# Reshaping a nanobody against an HxlR-type protein

The target is an HTH hxlR-type domain-containing protein: MKHYTCGLDAAIDVIDGKWKVLILWALGEAPRRFGETRRLLPGVSEKVLAQQLRELEADGIVHREVYDVVPPKVEYSLTGRGHELNAALAPLGAWGKERIATLEAENAEKTKNAENPQSEATEAQEAPAPAA

The starting nanobody, numbered sequentially along its chain: EVQVVESGGGLVQPGGSLRLSCAASGFSESSWGDFYAWYRQAPGNQHERVAIIDILGDTDYRDSVKGRFTISRDNAKNTGYLQMNSLKSEDTAVYYCATADIDYDDSGDELYYWGQGTQVTVSS

Modelled complex:
């Protein structure tokens, strides 16, 4: 058994990396096939997604279901523990949304400054003076 | 489009072993197969699923073959395998492999692919 310093340490070990939190998001509303999950996560490779899902299944967060139909159908979904973990992440998501808003305001201010004060001053210096 | 070719069937005595191969090609954009499933059909019977392996490598087996058959896949080769050990006369059938592109959509344009089958005969 892996040793953890605290509860947050254990939780982060489950969701560590770029993709696992996004996989929880992708599976939060409905069971999905592998390809459906990948399409919700632009940029993830098949190899990486397969490994991430395998780890989440091993941690008891994702459930795999194979339906006895022809043609076969394999879907992935959150377990009860997976839904609980996803819900525990909601306050962190809210904090992240506020951070995005801050970053967008800072970028808009940088873009506004780059477009206007010095460019307008330079253009004003070049305005058609009567000397021209 | 995806093409599937089964191979490895033949005549074998009870207790013998065979390894079936399912070579797939033509998946979109260097994609892997979503699954490999082996089905078999004996004369006069319906098709039955023998084993399936998904893209994660997780497997499910028909109860009658558990412990005797092992399904595997090699994603680099787009090939699925069925190792059949301790064969019994009841295993005599044509074996078919099914696979699908991970990009298939079961709401419309599903692209499931089946081979022509390979005969397995277990006889004294």
């Amino acid at each position: 058994m892996k040793h953890y310093t605290c509860g947050l340490d254990a939780a982060i070990d489950v969701i560590d990396g770029k993709w696992k939190v996004l996989i929880l998001w992708a599976l939060g509303e409905a069971p999905r096939r592998f390809g459906e999950t990948r399409r919700l996560l632009p940029g993830v490779s098949e190899k990486v997604l397969a490994q991430q899902l395998r780890e989440l299944e091993a941690d008891g967060i994702v459930h795999r279901e194979v339906y006895d139909v022809v043609p076969p159908k394999v879907e992935y979904s959150l377990t009860g523990r997976g839904h609980e973990l996803n819900a525990a992440l909601a306050p962190l998501g809210a904090w992240g949304k506020e951070r995005i808003a801050t970053l967008e305001a800072e970028n808009a201010e940088k873009t506004k400054n780059a477009e206007n004060p010095q460019s307008e001053a330079t253009e004003a210096q070049e305005a058609p003076a009567p000397a021209a | 489009e995806v093409q599937v070719v089964e191979s490895g069937g033949g005549l074998v005595q009870p207790g013998g072993s065979l390894r079936l191969s399912c070579a797939a090609s033509g998946f979109s954009e260097s994609s892997w197969g979503d699954f490999y499933a082996w089905y078999r059909q004996a004369p006069g019977n319906q098709h039955e699923r023998v084993a399936i392996i998904d893209i994660l490598g997780d497997t499910d087996y028909r109860d009658s073959v558990k412990g005797r058959f092992t399904i595997s896949r090699d994603n680099a080769k787009n090939t699925g395998y069925l190792q059949m050990n301790s064969l019994k006369s009841e295993d005599t059938a044509v074996y078919y492999c099914a696979t699908a592109d991970i990009d298939y959509d079961d709401s419309g344009d599903e692209l499931y692919y089946w081979g022509q089958g390979t005969q397995v005969t277990v006889s004294s």

Every structure and outcome here is computed, by predicting the complex and evaluating its interface, rather than measured.

## The CDR3 and CDR1 loops

Round 1 makes three swaps in the binder's CDR3: I102V, D105S and Y112S. By the model, binding is about as likely as before. The shorter V102 keeps the target's F34 but lets go of its R38 and E46, while S105 moves closer to target R33 and S112 stays against target P71. Gains and losses may cancel, and the starting design remains the parent sequence.

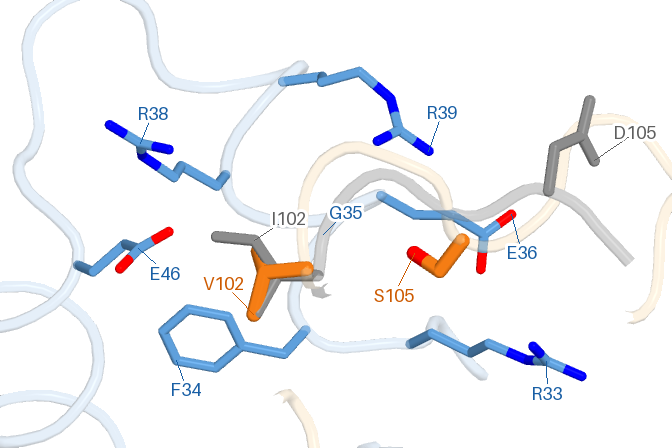
I102V and D105S near target R33, F34, R38 and E46, with old side chains gray, new ones orange and target residues blue. Here and below, any dashes link polar atoms that lie close in one sampled model; the text follows the consensus of the predictions, so the two can differ.

Round 2 tries E29S and G33A in CDR1, and the model finds the result more likely to bind. Neither position holds a lasting contact with the target, before or after. Elsewhere, binder D58 gains a salt bridge to target R64, while binder D106 loses one to target R33 and moves away from the like-charged E36. The effect seems indirect and cannot be assigned to either swap. Both join the parent sequence.

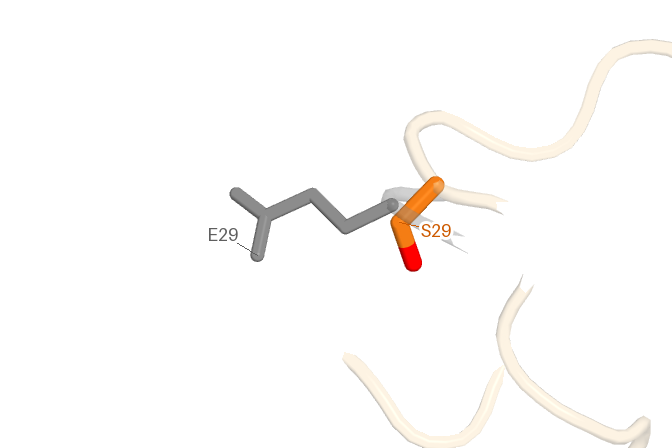
E29S, with no target residue near enough to draw.

Round 3 tests Y112S alone, in CDR3. Predicted binding becomes more likely. Tyrosine and serine both rest against target P71, so the contacts do not explain the gain, though a bulky ring may be awkward here. The serine is carried forward.

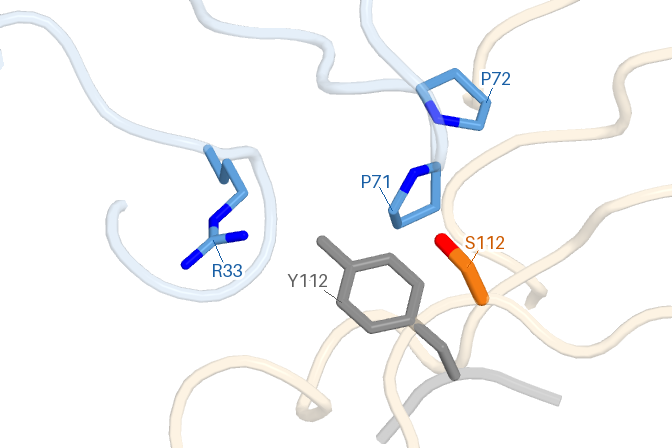
Y112S beside target R33, P71 and P72.

Round 4 brings D105Q to the same loop, leaving the modelled chance of binding essentially level. The aspartate has no stable partner, whereas the longer, neutral glutamine reaches target R39. That contact apparently adds little, and the parent sequence stands.

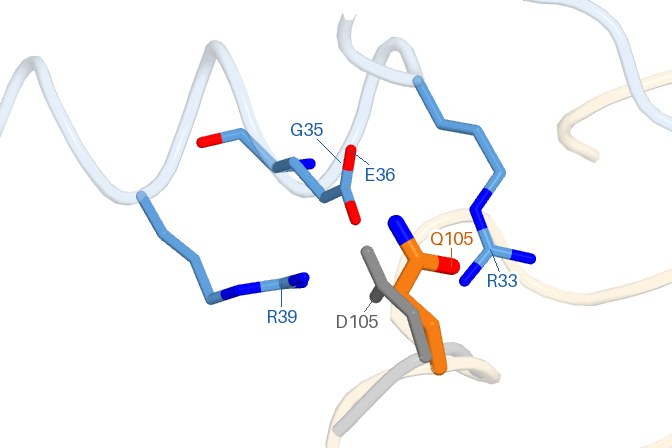
D105Q with target R33, G35, E36 and R39.

In round 5, the CDR1 swap D34Y makes the design far less likely to bind, by the model. The aspartate only grazes the target's F34, while tyrosine presses against it and the adjacent G35. However, binder W32, I102 and S112 lose their packing against target E46, F34 and P71, respectively. The ring plausibly makes room by displacing other residues, and it is dropped.

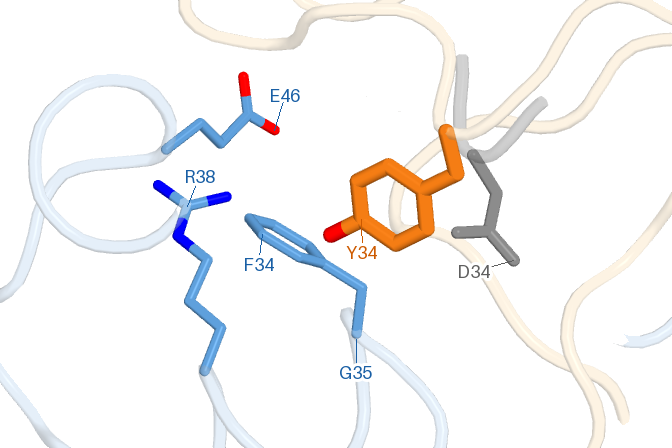
D34Y facing target F34, G35, R38 and E46.

## Around the target's R64 and its strands

Round 6 combines A37G in CDR1, D60N in CDR2 and Y104R in CDR3. The model rates binding far less likely. Neutral N60 gives up the salt bridge to target R64, and G37 loses a faint touch on target P72. Where Y104 lies against target R33 and hydrogen-bonds to it, arginine puts one positive charge beside another. Either charge change could hurt, but neither is isolated, and nothing is kept.

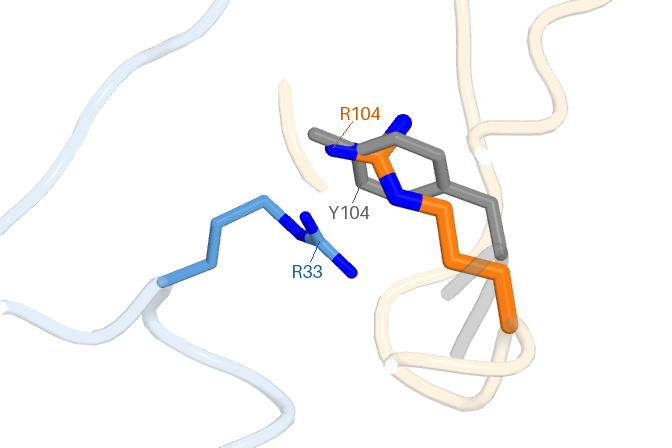
Y104R next to target R33.

Round 7 is the single CDR2 swap D58V, and the predicted likelihood of binding hardly moves. Valine removes a negative charge near target E57 while preserving both the packing and the backbone hydrogen bond with target R64. That repulsion therefore seems a minor burden. The parent sequence keeps its aspartate.

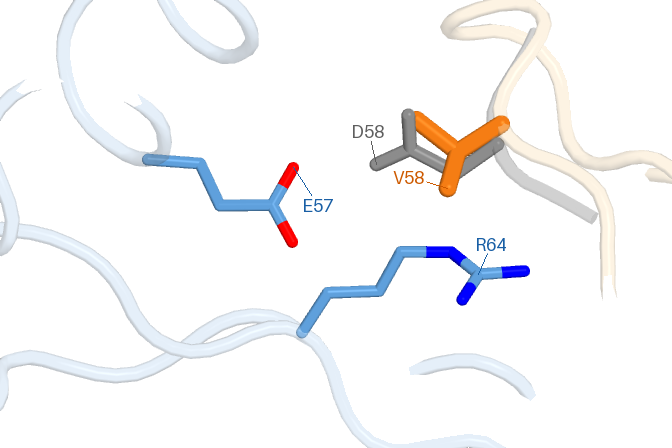
D58V with target E57 and R64.

Round 8 groups I52L, L56I and D58V, all in CDR2. This design is more likely to bind, according to the model. L52 adds target V74 to its existing neighbors, V66 and P72. I56 loses a backbone hydrogen bond to target R54 but now nestles against R54 and E57, as well as the largely hydrophobic patch of F34, A50, L53 and Y76. V58 also reaches R54.

A closer fit between nonpolar surfaces is a reasonable explanation, since even arginine offers a hydrocarbon stem to lean on. D58V does little alone, so the gain probably needs at least one of its companions. All three enter the parent sequence.

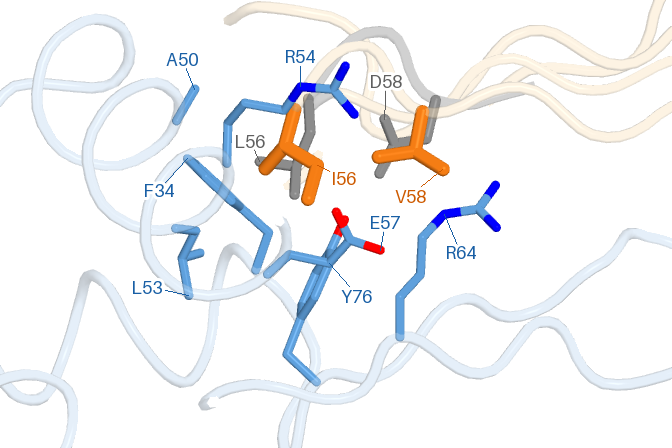
L56I and D58V among target F34, A50, L53, R54, E57, R64 and Y76.

Round 9 puts one swap in each CDR: S30K, L52M and E110Y. Binding becomes less likely in the model. K30 loses serine's slight contact with target E46, and Y110 trades a brush with target P71 for contact with R33. M52 meets the same target residues as leucine, though its flexible chain may cost more to hold still. The contacts single out no culprit, and the set is discarded.

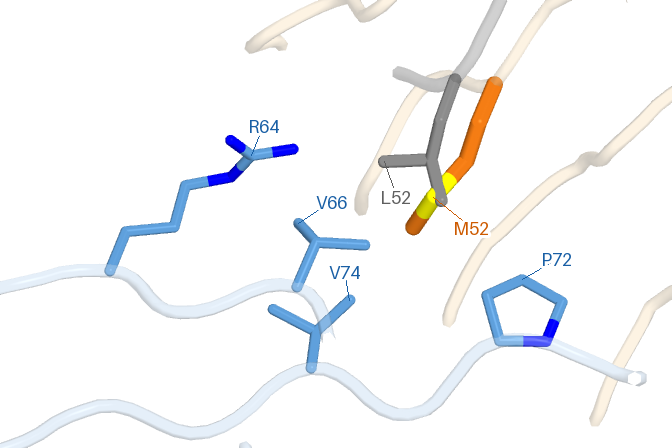
L52M against target R64, V66, P72 and V74.

## The loops facing target R33, R38 and E46

Round 10 rewrites CDR3 with I102D, D103P and S112G, and the model sees about the same chance of binding. Position 102 exchanges packing against target F34 and E46 for a salt bridge to R39. Proline at 103 forfeits the bridge to target R38, and G112 only skims target P71. One salt bridge may be standing in for another. The parent sequence is unchanged.

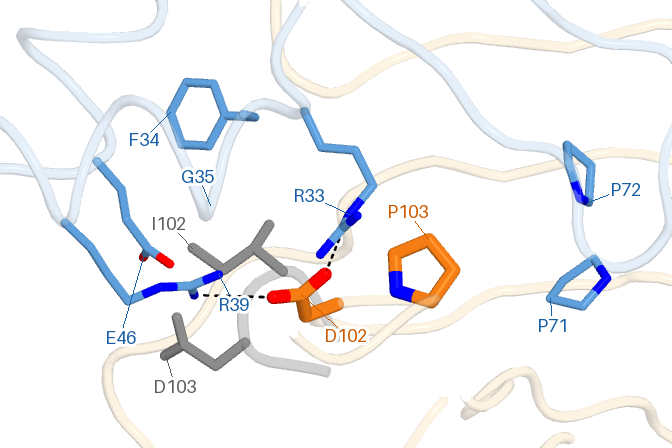
I102D and D103P near target R33, F34, R39 and E46.

Round 11 pairs W32K and F35V in CDR1 with Y104W in CDR3. The variant is predicted to be less likely to bind. K32 forms a salt bridge with target E46, but lacks tryptophan's backbone hydrogen bond to it and its contact with K47. V35 adds target V74, and W104 still lies against target R33. Elsewhere, binder Y39 and L52 come off target P72, and binder D60 loses its bridge to R64. The new contacts seemingly fail to repay these losses, so the swaps are left behind.

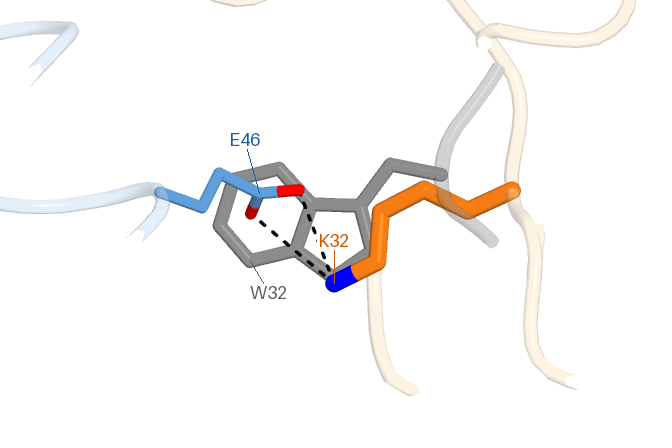
W32K beside target E46, with the old binder laid onto the new pose.

Round 12 shrinks side chains in CDR1 and CDR3 through W32I, I102V and Y104G. By the model, these make binding less likely. I32 no longer reaches target K47, V102 loses target E46, and G104 holds target R33 only through a backbone hydrogen bond. Binder D101 and D106 pick up polar contacts with R33, perhaps too little to replace the lost surface. None of the swaps is retained.

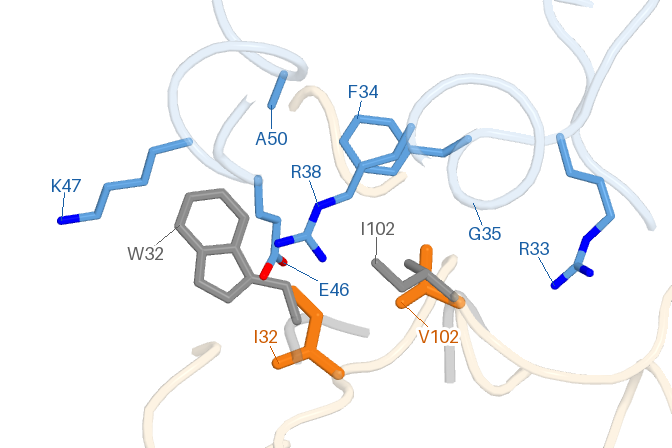
I102V and W32I with target R33, F34, R38, E46 and K47.

## CDR2 and the patch around target Y76

Round 13 introduces D54Y and I56A in CDR2. The design is far less likely to bind, and the model cannot place it reliably on the target. In the parent sequence, D54 makes a salt bridge to target R64 and a hydrogen bond to Y76, while I56 covers the neighboring hydrophobic patch. Tyrosine removes the charge and alanine most of the covering surface, so either could be responsible. Both are rejected.

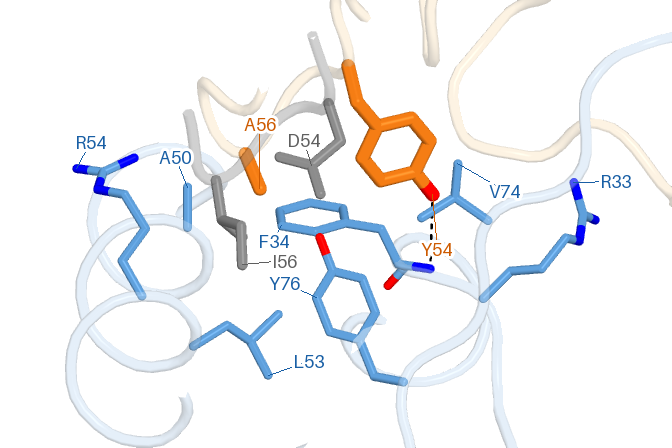
I56A and D54Y with target F34, A50, L53, R54, V74 and Y76.

Round 14 tries I56W in CDR2 with D103E in CDR3. Modelled binding is again far less likely, with no trustworthy arrangement from which to read new contacts. Tryptophan may be too large for the space isoleucine occupies. Glutamate keeps the charge that pairs with target R38 and looks the milder change, but the two are not separated. The parent sequence stays.

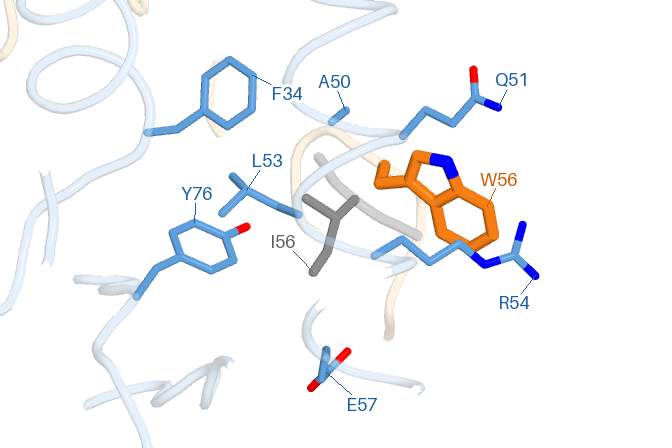
I56W amid target F34, A50, L53, R54, E57 and Y76.

## Near target P71 and the arginines

Round 15 makes the CDR3 swap S112D, which the model finds about as likely to bind as the parent sequence. The aspartate leaves target P71, as does binder W114, while binder S31 and Y104 gain backbone hydrogen bonds to target E46 and R33. Touching P71 from this position appears dispensable, but serine stays.

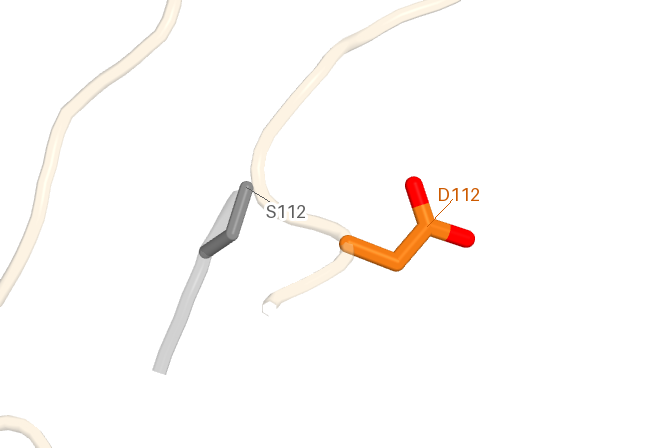
S112D, with the old binder laid onto the new pose and no target residue close enough to draw.

Round 16 replaces three acids: D60G in CDR2, and D103K and E110Q in CDR3. The computed result is a design less likely to bind. The salt bridges to target R64 and R38 disappear, while K103 makes a backbone hydrogen bond to target R39 and Q110 settles against target R33. Shedding negative charge plausibly suits this arginine-rich surface poorly, and the swaps are not adopted.

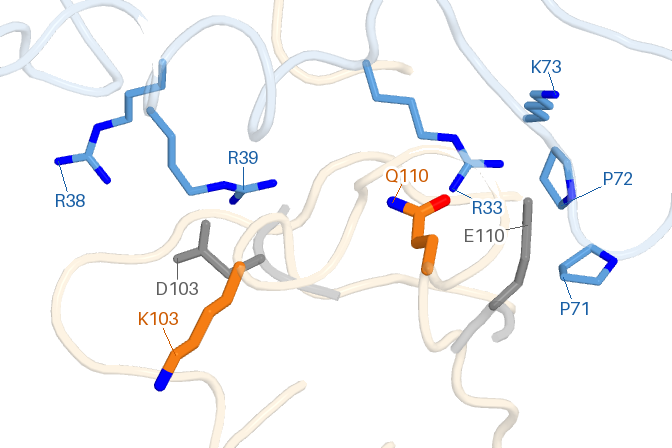
D103K and E110Q near target R33, R38, R39 and P71.

## The whole interface

The best design is the one from round 8, carrying E29S, G33A, I52L, L56I, D58V and Y112S. The model is confident in its interface and finds it far more likely to bind than the start.

Its sequence is: EVQVVESGGGLVQPGGSLRLSCAASGFSSSSWADFYAWYRQAPGNQHERVALIDIIGVTDYRDSVKGRFTISRDNAKNTGYLQMNSLKSEDTAVYYCATADIDYDDSGDELSYWGQGTQVTVSS

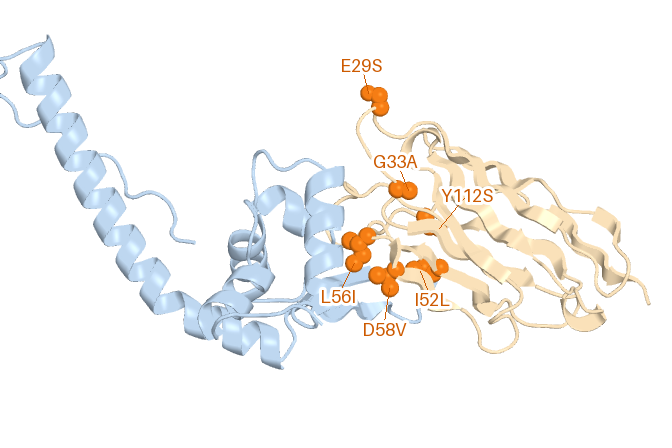
The final complex, with the target pale blue, the binder pale orange and side chains that differ from the start as orange spheres.

The predictions favor a CDR2 built around medium-sized aliphatic side chains: L52 on the target's V66, P72 and V74, and I56 on its F34, A50, L53 and Y76. Next to them, they favor acids at binder positions 54 and 60 to pair with target R64. Binder W32, against target E46 and K47, and Y104, against target R33, also look worth keeping. All these preferences are inferred from grouped swaps.

Binder positions 58 and 105 are more forgiving, and position 112 does better with a small side chain than with tyrosine. The predictions argue against tyrosine at binder position 34 and, more tentatively, against a very large or very small residue at 56 or positive charges at 103 and 104, which face the target's arginines.